A nanobody against the carrier domain of atnA, one substitution at a time

The starting design is a nanobody that sits against helices of the carrier domain of atnA, a nonribosomal peptide synthetase from Emericella nidulans. Every structure and outcome here reflects how a prediction model sees the interface, and none comes from an experiment.

The target sequence is: DPADKLALALSEPISRLLAGDDEAYLETLKGRNIVLSQSGLNSITVVSMRAMIRDKFNADVSIDRLMESTVTIQDVARMIEHGN

The starting nanobody is: EVQLQASGGGLVQAGGSLRLSCAASRSLSSLFVTGWYRQAPGKQRELVASILSSGLTFYPDSVKGRFAISRDNAENTVYLQMNSLKPEDTAVYYCNTETFDGRDFWGQGTQVTVSS

Co-folded model of the target and the binder:
Amino acid sequence: DPADKLALALSEPISRLLAGDDEAYLETLKGRNIVLSQSGLNSITVVSMRAMIRDKFNADVSIDRLMESTVTIQDVARMIEHGN
Amino acid sequence: EVQLQASGGGLVQAGGSLRLSCAASRSLSSLFVTGWYRQAPGKQRELVASILSSGLTFYPDSVKGRFAISRDNAENTVYLQMNSLKPEDTAVYYCNTETFDGRDFWGQGTQVTVSS
């Protein structure tokens, strides 16, 4: 399943984006299907996430959708795949 | 700490083909995503093609069906096959990779010029 493969690949880059330089926090996030808004996604980091998605995958996912309270990494992968 | 060597640019007539190569200084499987970008004078740099470590590929509509990105893991090289070239494909093409820790590395640009 392309969406599942994409979600797996996104796990570490998204976790790094959320954790910044906090290596201990990064390790708690990696490998999990985390809920973005509950894991550190905020008004600053969401802009970076949207930019990465647009720049690397030619997909435009709205900030409002990324910030929804239940959105996980797997959901992001589906948004990218659908928007292609 | 990732070095990228881009090559293969040149002058070609419309309708022709070129293949760009991007040799990486480390294993492609250790890189999150590698891709080609282009920038024409006065325009913003834009994605042309990308390929994930898993082999999944992504393209903008402007090149779908004409360009194909691929990888040779044994040679640590990513290729961009460009077919049915049009004058509007004229640009400097850049190879880029992003590591899993989020750092971007860029290669030197290679000029592609498509004449009528």

Residues are numbered sequentially along each chain, not by an antibody scheme. On the target, the site spans a helical stretch from K5 to P13 and a helix end, D55 to F57, that leads into a loop at N58. From the binder's CDR1, F32 packs against target A9, P13 and F57, and V33 against target K56. In CDR2, S50 hydrogen bonds to the backbone of target K56, L52 rests on F57, L56 on K5 and L6, and F58 on L6 and F57, while the backbone of Y59 hydrogen bonds to N58.

In CDR3, N96 hydrogen bonds to target K56, E98 and D104 form salt bridges with it, and F100 lies on target E12 and P13. The framework also takes part: Y37 packs on target D55 and hydrogen bonds to its backbone, and L47 touches target F57 and N58. This design is the initial running best, and each new design is made from and compared with the running best.

D104W, in CDR3, is predicted to diminish binding sharply. The aspartate pairs with the positive charge of target K56, whereas the tryptophan variant cannot be placed on the target with confidence. Losing the salt bridge is a plausible cause, though a bulky indole may also simply not fit. The binder keeps D104.

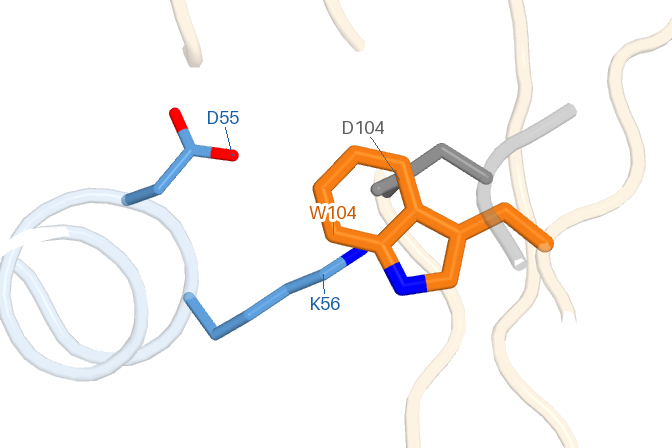
D104W beside target D55 and K56, with the old side chain in gray, the new one in orange and the target's residues in blue. The close-ups each come from a single predicted structure, whose polar contacts are dashed; some don't hold up in repeat predictions, and the text doesn't count them.

F58W, in CDR2, gives a far poorer predicted binder. The phenylalanine lies against the hydrophobic side chains of target L6 and F57, and with tryptophan the model finds no convincing arrangement of the complex. Both residues are aromatic, so the likely trouble is the larger ring system or its polar NH in a place that suits a plain phenyl ring. F58 stays.

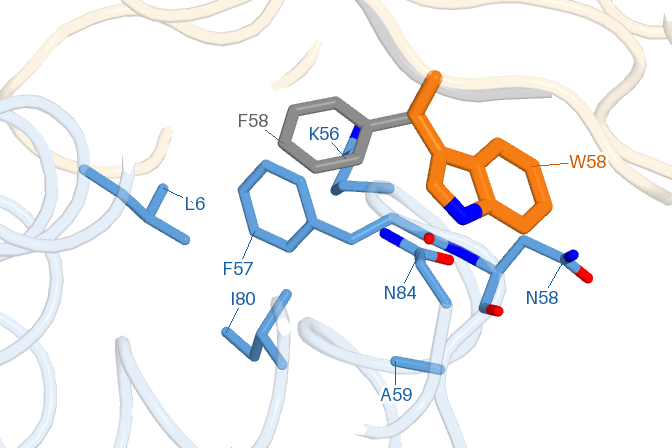
F58W laid onto the earlier design's pose, near target L6, F57, N58, I80 and N84.

With F100L, in CDR3, predicted binding is about unchanged. The phenylalanine covers target E12 and P13; leucine keeps E12 but lets go of P13, while the neighboring binder residue D101 comes to rest on target R16. The loss and the gain may roughly cancel in this version of the loop. The running best remains the starting design.

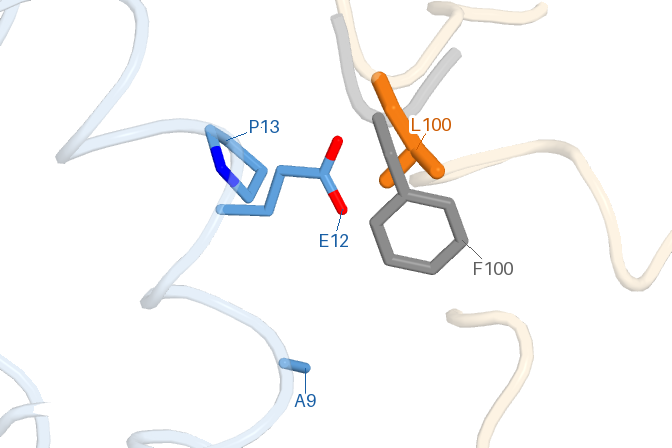
F100L with target A9, E12 and P13.

V33R, in CDR1, is predicted to diminish binding greatly. The small valine packs against target K56, and the arginine variant has no reliable docked position. Arginine would bring a long, positively charged side chain next to a lysine, so both repulsion and crowding are reasonable suspects. The valine is retained.

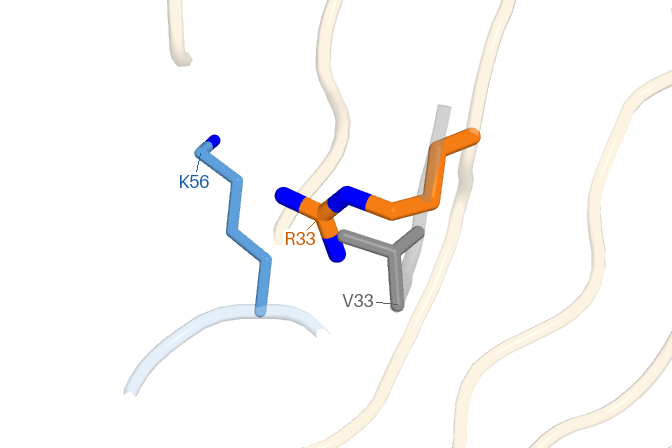
V33R next to target K56.

S50P, in CDR2, makes a much poorer predicted binder. Serine hydrogen bonds to the backbone of target K56, and with proline the placement of the nanobody becomes uncertain. Proline has neither a hydroxyl nor a backbone NH, and its ring restricts the chain, so it could both remove that bond and distort the strand leading into CDR2. S50 is kept.

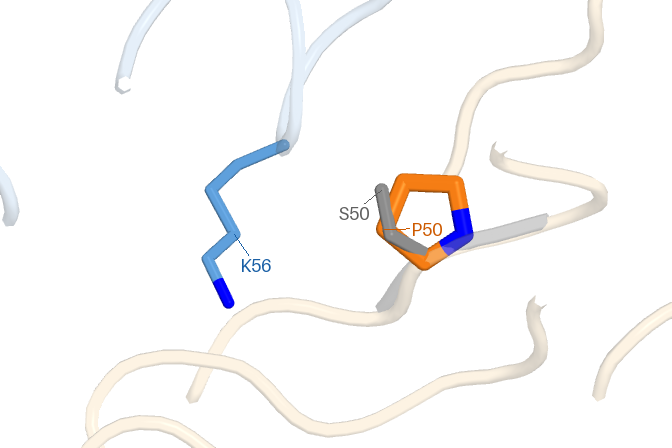
S50P laid onto the earlier design's pose, beside target K56.

E98L, in CDR3, is predicted to boost binding. Glutamate packs against target K56 and forms a salt bridge with it. Leucine gives up the charge pairing but keeps the packing and also reaches target M52, and binder Y37 gains a hydrogen bond to K56. A lysine has a long hydrocarbon stem beneath its charged tip, and leucine suits both that stem and the methionine. With binder N96 and D104 already attending to the tip, the glutamate's charge was probably dispensable. This design becomes the running best.

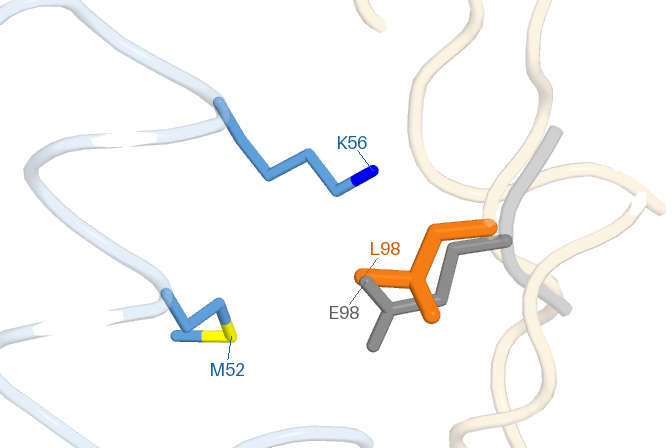
E98L with target M52 and K56.

L98F leaves predicted binding much as it is. Phenylalanine touches the same target residues as leucine, M52 and K56. The position seems to reward a hydrophobic side chain without gaining anything from extra size or aromaticity, and the running best keeps L98.

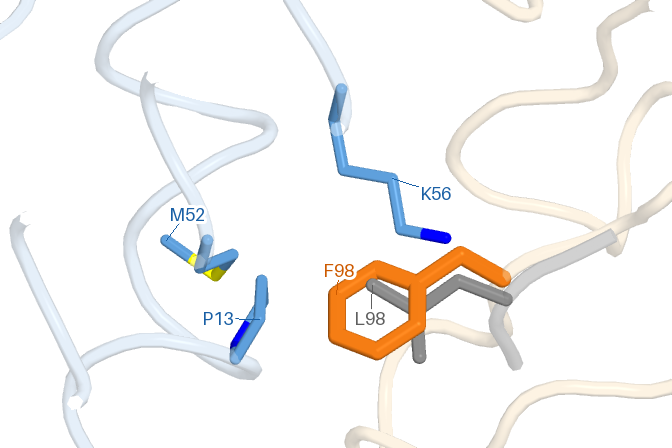
L98F among target P13, M52 and K56.

F100Y yields a better predicted binder. In the running best, which now carries L98, the phenylalanine packs only on target E12, while tyrosine lies across both E12 and P13. Aromatic rings stack well on proline, and a hydroxyl may make the ring more comfortable beside a glutamate and the solvent, although no hydrogen bond to the target appears. Y100 joins L98 in the running best.

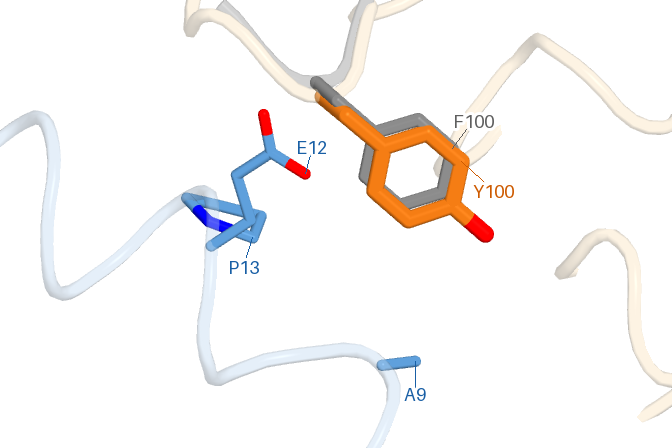
F100Y with target A9, E12 and P13.

F32S, in CDR1, is predicted to diminish binding severely. In the running best, the phenylalanine nestles among target A9, L10, P13 and F57, spanning both helical parts of the site. The serine variant does not settle into a trustworthy complex. A small polar side chain would leave this hydrophobic patch largely uncovered, which probably accounts for the result. F32 remains.

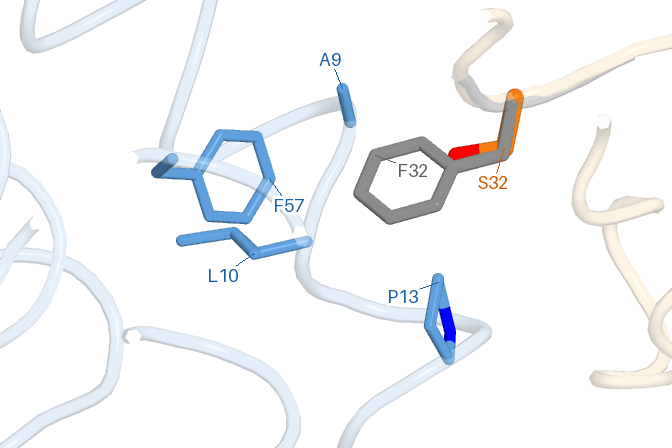
F32S laid onto the earlier design's pose, with target A9, L10, P13 and F57.

D101Q, in CDR3, makes little difference to predicted binding. Aspartate only grazes target R16, and glutamine brushes E12 and R16 just as lightly. Removing a negative charge near an arginine might seem costly, but neither side chain is firmly engaged here. The running best still has D101.

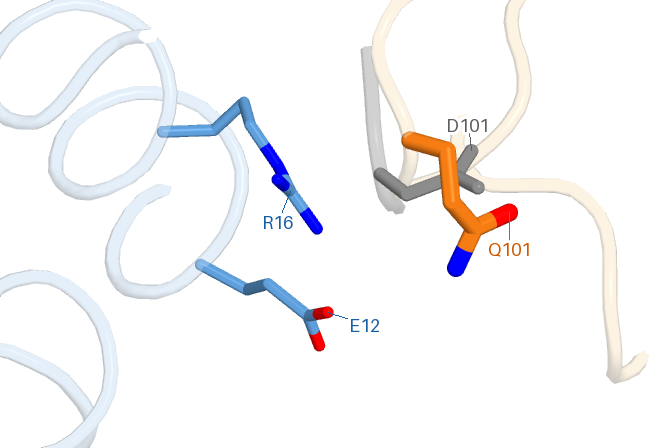
D101Q near target E12 and R16.

Y59I, in CDR2, is a poorer predicted binder. At this stage the tyrosine makes only glancing contact with target N58 and N84. Isoleucine has no lasting contact with the target, although binder P60 now packs on N58. Such faint contacts do not explain the loss well; the tyrosine may help support this part of the nanobody. It is left in place.

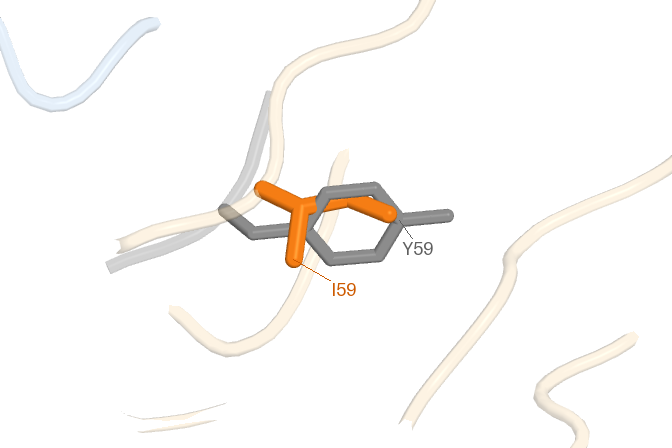
Y59I, with no target residue close enough to be drawn.

For F32L, the prediction is greatly diminished binding. Leucine replaces the ring that meets target A9, L10, P13 and F57, and the model can no longer dock the nanobody convincingly. Taken with F32S, this suggests that being hydrophobic is not enough and that the patch needs the size and flat shape of the ring. F32 again stays.

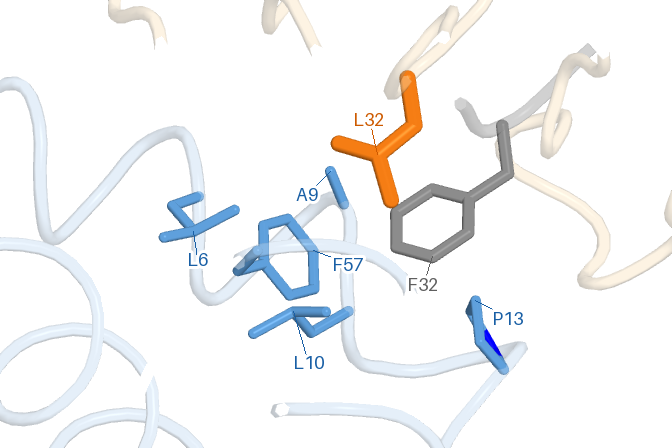
F32L with target L6, A9, L10, P13 and F57.

Y100L gives a far poorer predicted binder. Where tyrosine packs on target E12 and P13, leucine only skims them, and binder L98 also loses its contact with target M52. Leucine at this position was tolerated in the starting design, but that comparison was against phenylalanine, with E98 still present. Now it replaces the more favorable tyrosine and seems to unsettle the packing of L98 as well. The effect of a substitution can depend on the sequence around it. Y100 is retained.

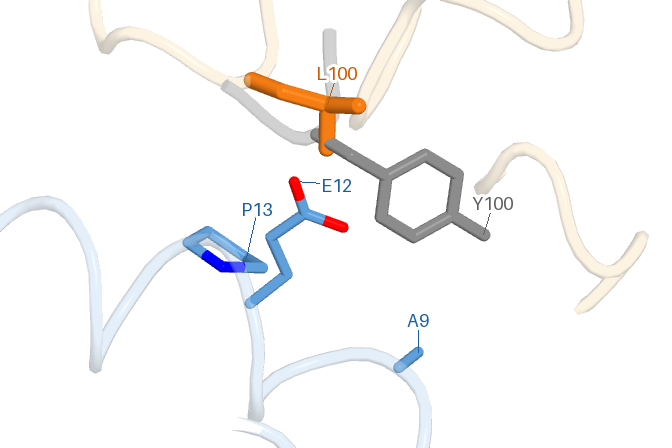
Y100L with target A9, E12 and P13.

G102L, in CDR3, is predicted to boost binding greatly. Glycine has no side chain and makes no consistent contact with the target, whereas leucine packs against target P13, R16 and L17. Binder F32 loses its contact with target L10, apparently at little cost. The leucine extends the interface along the helix, and the gain probably comes from covering the proline ring, the target leucine and the hydrocarbon stem of the arginine. The running best now carries L98, Y100 and L102.

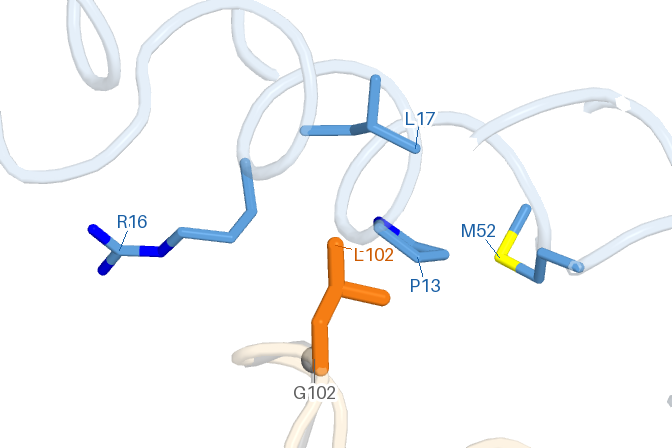
G102L with target P13, R16, L17 and M52.

N96H, in CDR3, is predicted to diminish binding markedly. Asparagine hydrogen bonds to target K56, but histidine merely rests against it. Binder Y37 also loses its own hydrogen bond to K56 and its packing on target D55. The larger ring appears to disturb the polar arrangement around the lysine, so the damage spreads beyond the substituted position. N96 is kept.

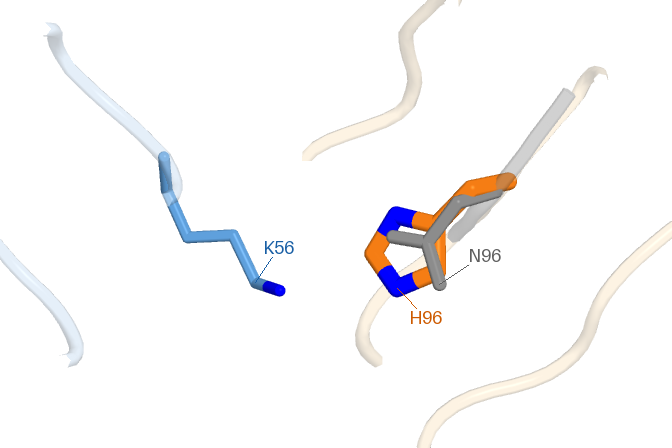
N96H beside target K56.

L102S makes a much poorer predicted binder. Serine trades the packing on target P13, R16 and L17 for a hydrogen bond to the backbone of P13. Binder D101 gains a salt bridge with target R16, and binder F32 regains target L10, yet these do not make up the difference. With glycine and serine both well behind leucine, hydrophobic coverage looks like what this position offers, and exposed polar contacts are a weak replacement. L102 stays.

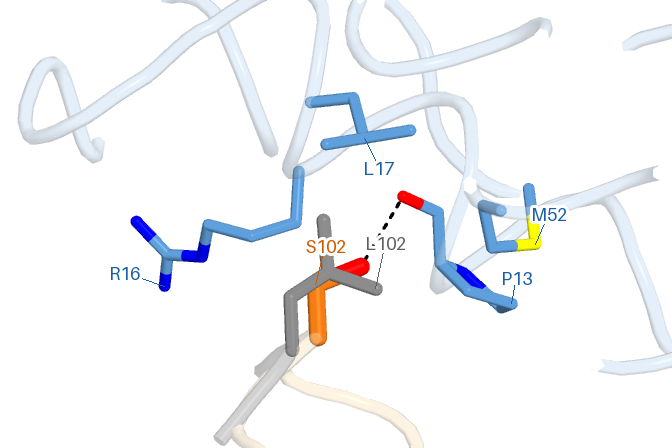
L102S with target P13, R16, L17 and M52.

The best design overall is E98L+F100Y+G102L, with all its substitutions in CDR3. It is a far better predicted binder than the starting design, and its interface is modelled with confidence.

Its sequence is: EVQLQASGGGLVQAGGSLRLSCAASRSLSSLFVTGWYRQAPGKQRELVASILSSGLTFYPDSVKGRFAISRDNAENTVYLQMNSLKPEDTAVYYCNTLTYDLRDFWGQGTQVTVSS

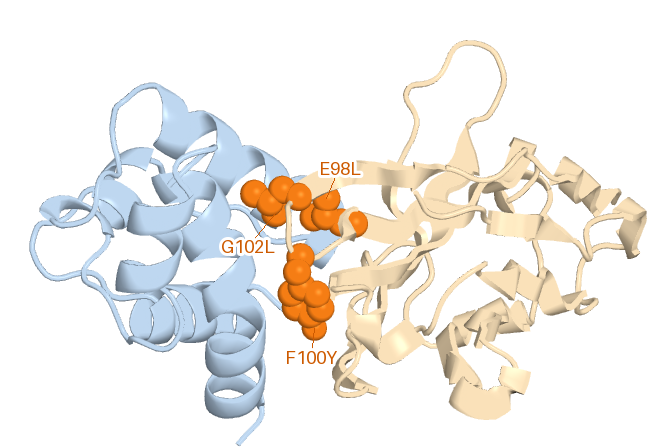
The whole final complex, with the target in pale blue, the binder in pale orange and the side chains that differ from the start as orange spheres.

For this target, the predictions favor a binder that covers the hydrophobic parts of the helices with well-fitted side chains. Phenylalanine is preferred at binder position 32, against target A9, P13 and F57, and at 58, against target L6 and F57. In CDR3, they favor leucine or phenylalanine at 98 for target M52 and the stem of K56, tyrosine at 100 over target E12 and P13, and leucine at 102 on target P13, R16 and L17. Position 101 accepts aspartate or glutamine, while tyrosine is preferred to isoleucine at 59 for reasons that remain unclear.

The predictions also favor a close polar setting for target K56: binder D104 for its charge, N96 and Y37 for hydrogen bonds, S50 for its backbone, and the compact V33 alongside. They argue against a bulky or positively charged replacement at 33, 96 or 104, proline at 50, tryptophan at 58, smaller side chains at 32 or in place of Y100, and giving up the hydrophobic packing at 102 for polar contacts.